Mutating a minibinder against SpoOM

The starting design is a 68-residue minibinder that lays a strand and a helix against the SpoOM protein of Falsibacillus. All the structures and binding changes described here are computed predictions, not laboratory measurements.

The target sequence, possibly a single domain of the protein: MLFHERLLKNKIGMPKACLYLDNDVYSKGGCINGQIEVKGGSAKKKIKRYDIDLISIDQFQKKEETINSRSVFCSHDCSPNKTGTFSFVLNIPDNIEKAAETKKFCVLIRVVLENAHSIIQKYPIHINQLVD

The starting binder: HRLTPAEREAERALRRHQRRNVRLMRAAAGGSQELPARIRDSFEEHVEAAYRSLGLPVPEQYELVVRN

The binder's strand pairs with a target strand, with backbone hydrogen bonds running from binder Tyr62, Leu64 and Val66 to target Phe73, Ser71 and Ser69. Beside it, the binder's second helix sets Arg40 against target Asp51 and Asp53, Asp41 against target Arg49, and Phe43 and Glu44 against target Phe73. Each variant is made from, and compared with, the best design so far, called the template.

1. What does R40L do in the binder's second helix? It reduces predicted binding. Arg40 forms salt bridges with target Asp51 and Asp53 and hydrogen bonds with Ser69 and Ser71. Leucine's side chain can do neither, which probably explains why the variant has no reliable placement on the target.

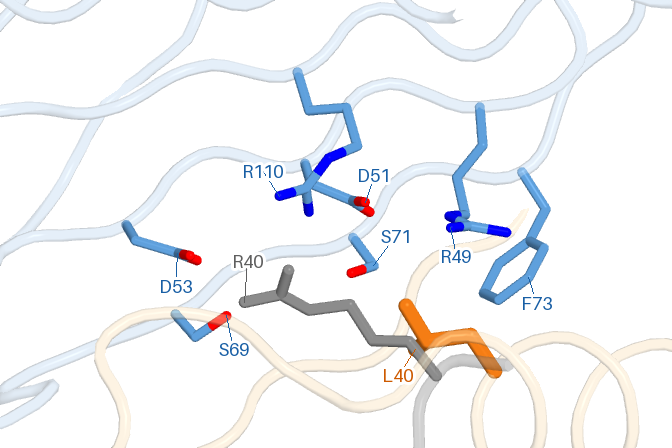
R40L near target Asp51, Asp53, Ser69 and Ser71, with the old side chain gray, the new one orange and target residues blue. The close-ups each come from a single predicted structure, whose polar contacts are dashed; only those that persist from model to model count as bonds in the text.

2. How does N68D fare at the binder's tail? Predicted binding is essentially unchanged. Asn68 makes a backbone hydrogen bond with target Ile67, whereas aspartate only grazes target Asn95. This bond, just past the end of the strand, appears dispensable.

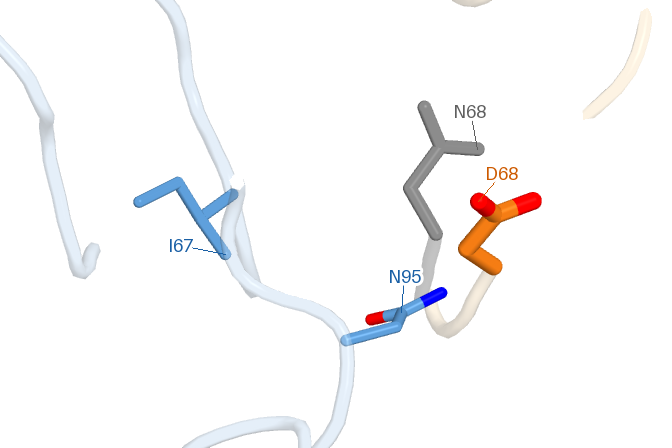
N68D, shown with target Ile67 and Asn95.

3. What about Q33N, a shorter amide in the second helix? Predicted binding stays about level. Gln33 only brushes target Thr66, while asparagine hydrogen bonds to that residue's backbone. A new hydrogen bond need not bring a net gain, perhaps because both partners give up water to form it.

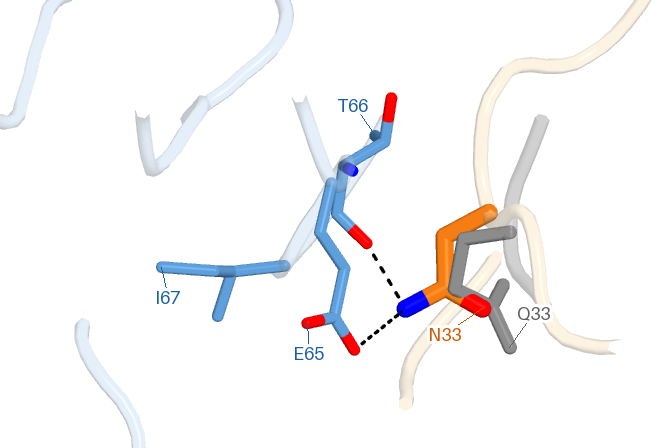
Q33N beside target Glu65, Thr66 and Ile67.

4. Does L64T, in the binder's strand, make a difference? Yes, predicted binding is reduced. Leu64 pairs with target Ser71 through its backbone, and with threonine the binder no longer docks convincingly. Threonine offers the same backbone groups, so its smaller size, polarity or branching may be responsible.

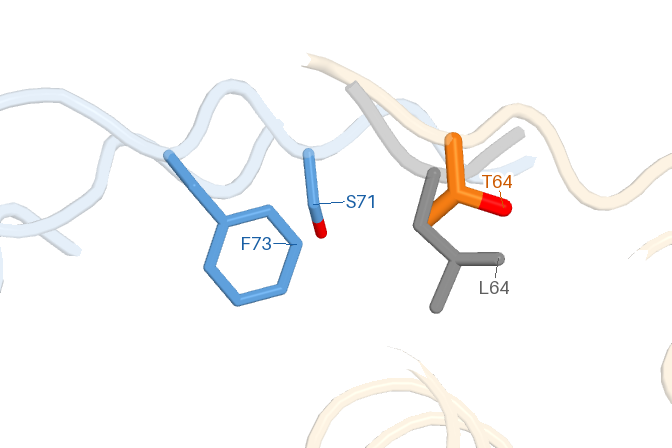
L64T with target Ser71 and Phe73.

5. What happens when Q33K adds a positive charge to the second helix? There is little change in predicted binding. A glancing contact with target Thr66 gives way to an equally faint one with target Glu64. The charges are complementary, but no steady salt bridge forms.

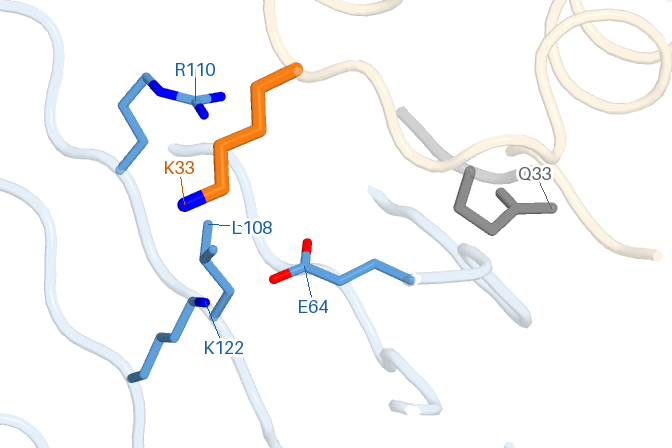
Q33K near target Glu64 and Arg110, with the old binder overlaid on the new pose.

6. How does the strand respond to E63Y? Predicted binding remains about the same. Glu63 forms a salt bridge with target Arg70 and rests against target Val72. Tyrosine keeps only the Val72 contact, and binder Arg40 also stops packing against target Ser71. The salt bridge seems expendable when a ring can cover the nonpolar valine.

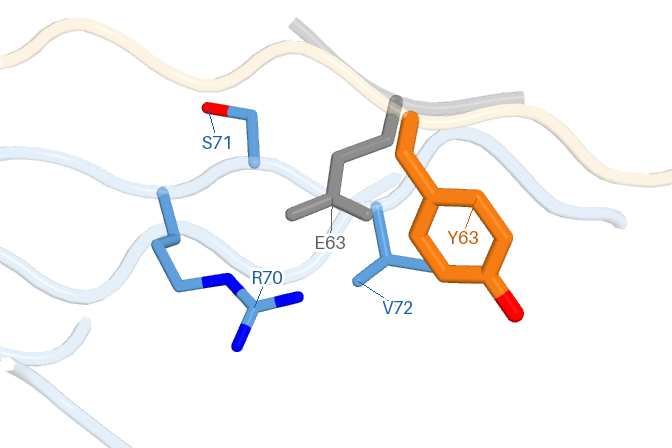
E63Y alongside target Arg70, Ser71 and Val72.

7. What comes of R40E, a charge reversal in the second helix? Predicted binding is reduced, and no dependable bound arrangement emerges. Glutamate would face target Asp51 and Asp53, the arginine's former salt-bridge partners, so attraction probably turns into repulsion.

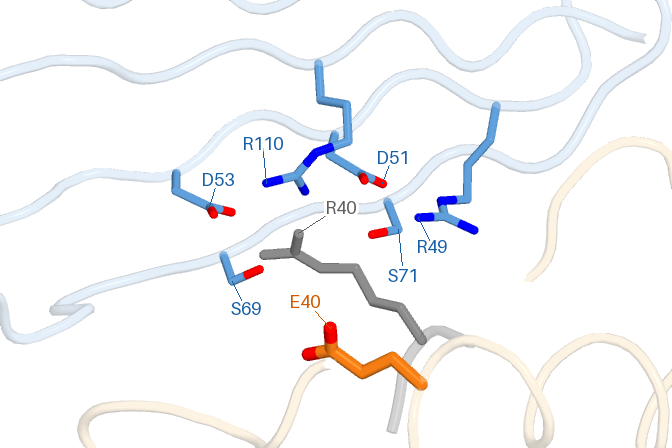
R40E overlaid on the earlier design's pose, near target Asp51, Asp53 and Arg110.

8. What if L64I swaps the strand's leucine for its isomer? The mutation reduces predicted binding. The template's backbone bond to target Ser71 gives way to an uncertain placement of the whole binder. Isoleucine matches leucine in size and greasiness but, like threonine, branches next to the backbone, which points to shape as the cause.

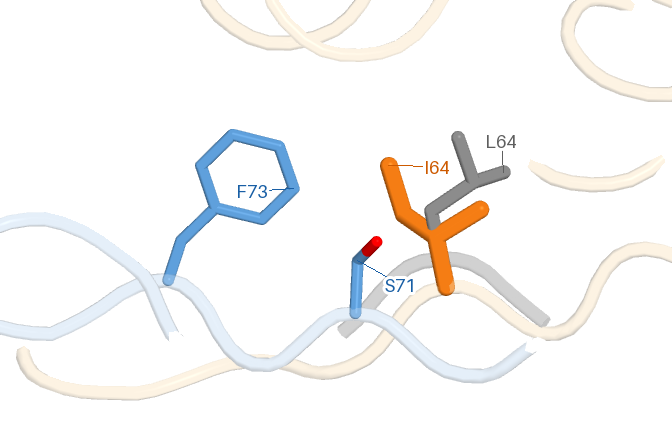
L64I next to target Ser71 and Phe73.

9. What does A37Q bring to the second helix? Predicted binding is greatly improved. Ala37 has no lasting contact with the target, but glutamine hydrogen bonds to target Arg49 and Asp51 and lies against Arg110. Its amide both donates and accepts hydrogen bonds, which likely suits this patch of mixed charge. Elsewhere, binder Ala29 gains a backbone bond to target Thr66, while binder Pro36 leaves Thr66 and binder Asn68 loses its bond to target Ile67. This variant becomes the template.

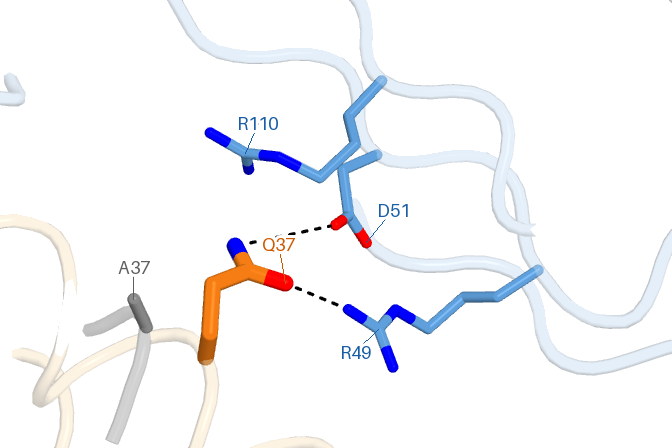
A37Q with target Arg49, Asp51 and Arg110.

10. How does E63D, a shorter acid on the strand, compare? Predicted binding is sharply reduced. Aspartate keeps the salt bridge to target Arg70 but loses the packing against Val72. Tyrosine makes the opposite trade at no evident cost in the earlier template, so reaching Val72 seems to matter more than pairing charges.

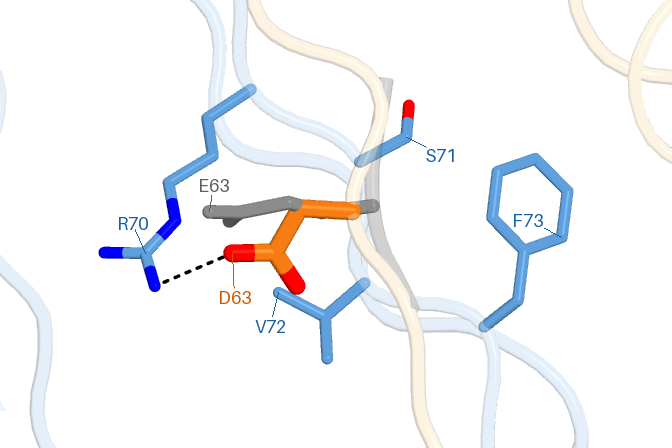
E63D beside target Arg70, Val72 and Phe73.

11. Does V22A, in the binder's first helix, have any effect? It improves predicted binding. Neither valine nor alanine makes steady contact with the target, although binder Val66 now packs against target Ser69. A subtle adjustment of the fold is possible, but the contacts do not settle the cause. The template now carries A37Q+V22A.

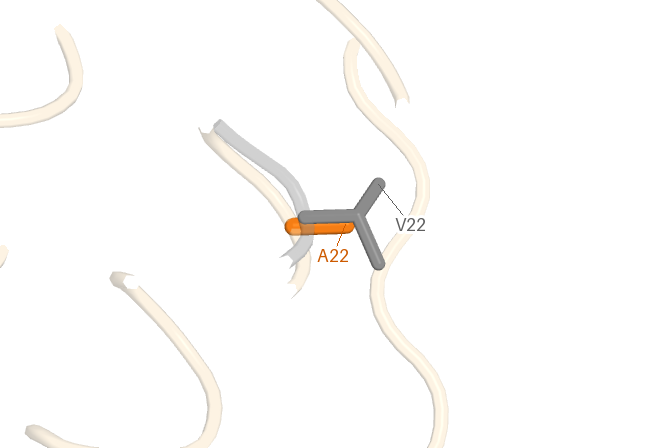
V22A, with no target residue near enough to be drawn.

12. What follows from R40K in the second helix? Predicted binding is roughly unchanged. Lysine keeps the salt bridge to target Asp51 and the hydrogen bond to Ser71, but drops the links to Asp53 and Ser69. Binder Ala29 also loses its bond to target Thr66, and binder Val66 its packing against Ser69. Set beside leucine and glutamate, this suggests that positive charge is the main requirement.

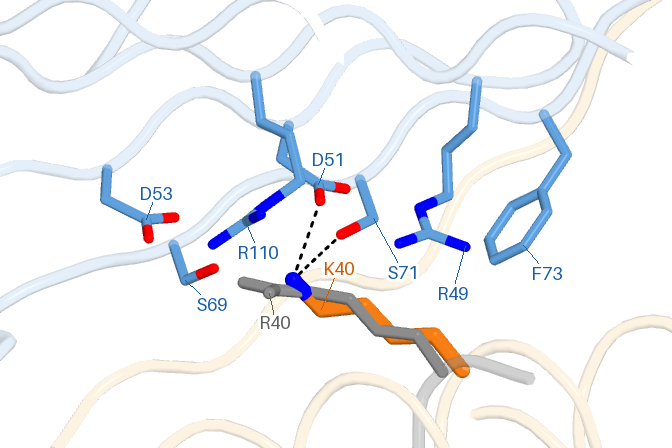
R40K among target Arg49, Asp51, Asp53, Ser69 and Ser71.

13. What happens when A29F puts a ring on the first helix? Predicted binding hardly moves. Phenylalanine leans on target Thr66 as alanine does, but the backbone bond to it is gone, as is binder Val66's packing against target Ser69. The extra bulk finds no new partner.

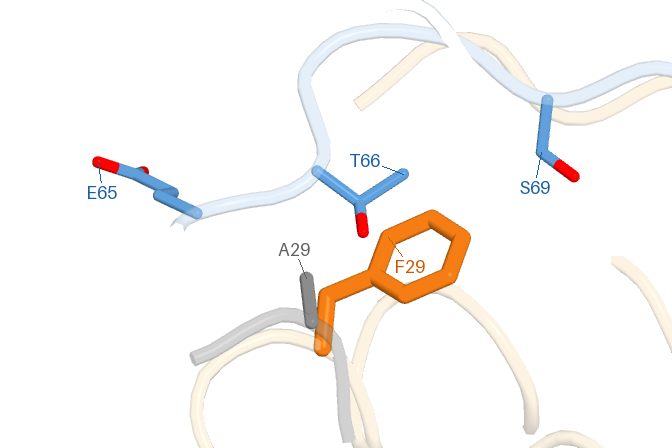
A29F near target Glu65, Thr66 and Ser69.

14. How does E63R play out on the strand? It greatly reduces predicted binding, leaving no trustworthy model of the complex. Where glutamate pairs with target Arg70 and covers Val72, arginine would bring like charges together. Repulsion could explain why this long side chain fails where neutral tyrosine is tolerated.

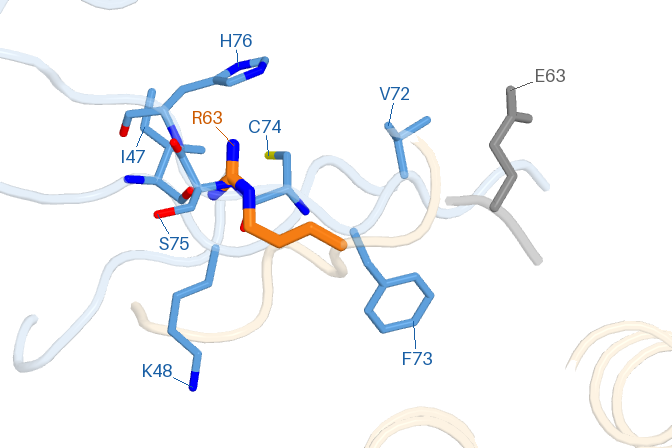
E63R overlaid on the earlier design's pose, with target Lys48, Val72, Phe73 and His76.

15. What about R67M, near the end of the strand? Predicted binding is effectively the same. Both side chains lie against target Asn68, suggesting that a long chain serves with or without a charge. Binder Gln37 also picks up its hydrogen bond to target Asp51, which comes and goes between designs.

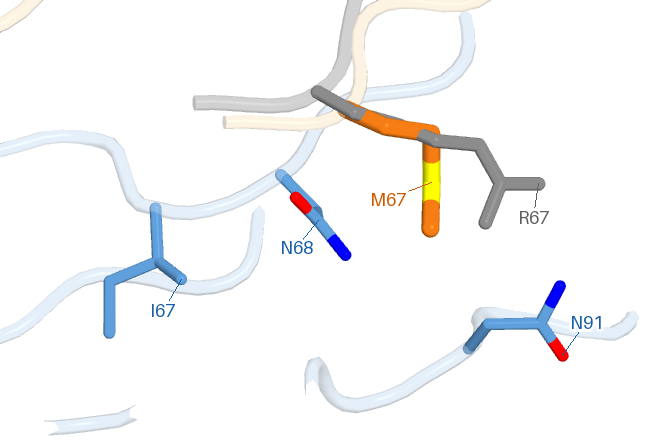
R67M with target Ile67, Asn68 and Asn91.

16. What does L64V, a smaller hydrophobic residue in the strand, do? Predicted binding is strongly reduced. Leucine's backbone pairs with target Ser71, whereas the valine variant cannot be placed with any certainty. Valine usually favors strands, yet it shares the early branching of threonine and isoleucine. Leucine's shape may help seat the strand, though the contacts do not show how.

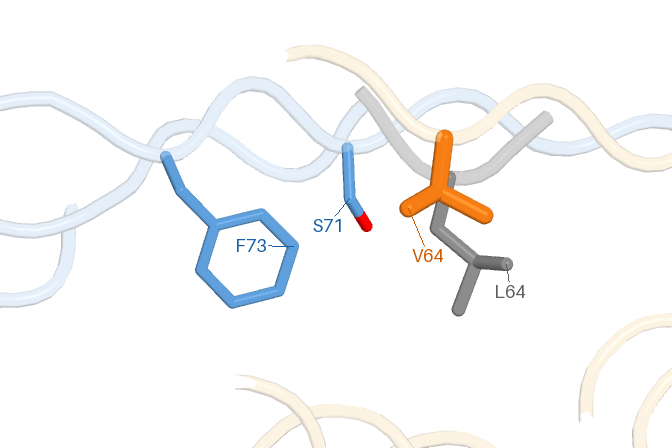
L64V beside target Ser71 and Phe73.

17. Does E44S alter things in the second helix? Hardly, as predicted binding is about unchanged. Serine touches target Phe73 just as glutamate does, so neither length nor negative charge appears necessary for this contact.

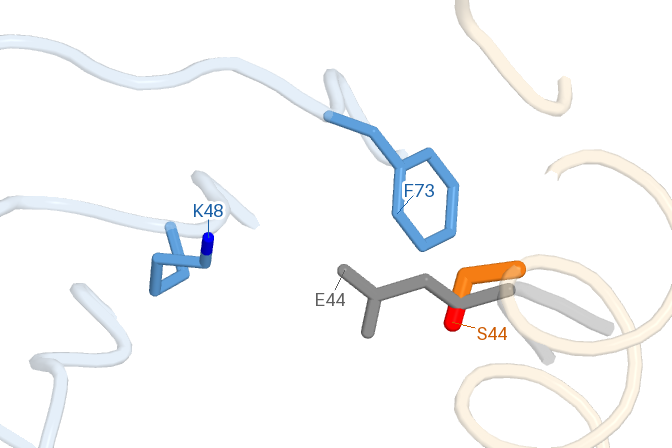
E44S near target Lys48 and Phe73.

18. What is the effect of Y62F, which removes a hydroxyl from the strand? Predicted binding is reduced. Phenylalanine keeps both the backbone bond and the packing with target Phe73, while binder Ala29 loses its backbone bond to target Thr66. That bond also disappears with R40K and A29F at no clear cost, so the contacts leave this result unexplained.

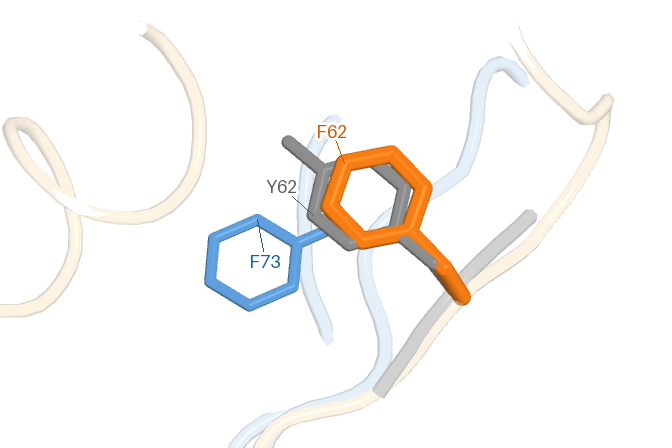
Y62F with target Phe73.

The best design overall is A37Q+V22A, with a confidently modelled interface and predicted binding greatly improved over the start.

Its sequence: HRLTPAEREAERALRRHQRRNARLMRAAAGGSQELPQRIRDSFEEHVEAAYRSLGLPVPEQYELVVRN

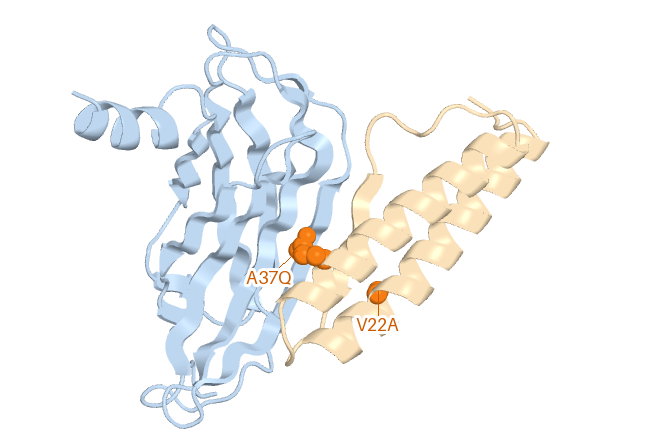
The whole final complex, with the target pale blue, the binder pale orange and the side chains that differ from the start as orange spheres.

The predictions favor a binder that pairs a strand with target Ser69, Ser71 and Phe73 and sets a helix over the charged patch next to it. On that helix, they favor a positive residue at position 40, arginine or lysine, facing target Asp51, and glutamine at 37, long enough to reach target Arg49 and Arg110. Binder Asp41 and Phe43 keep their contacts with target Arg49 and Phe73, though no variant tests them. Away from the interface, alanine is preferred to valine at binder position 22.

On the binder's strand, the predictions favor tyrosine at 62, leucine at 64, and a side chain at 63 that reaches target Val72 without a positive charge, such as glutamate or tyrosine. Binder positions 29, 33, 44, 67 and 68 accept the substitutions tried, with no clear gain. The choices to avoid, as modelled, are leucine or glutamate at 40, phenylalanine at 62, aspartate or arginine at 63, and side chains that branch next to the backbone at 64.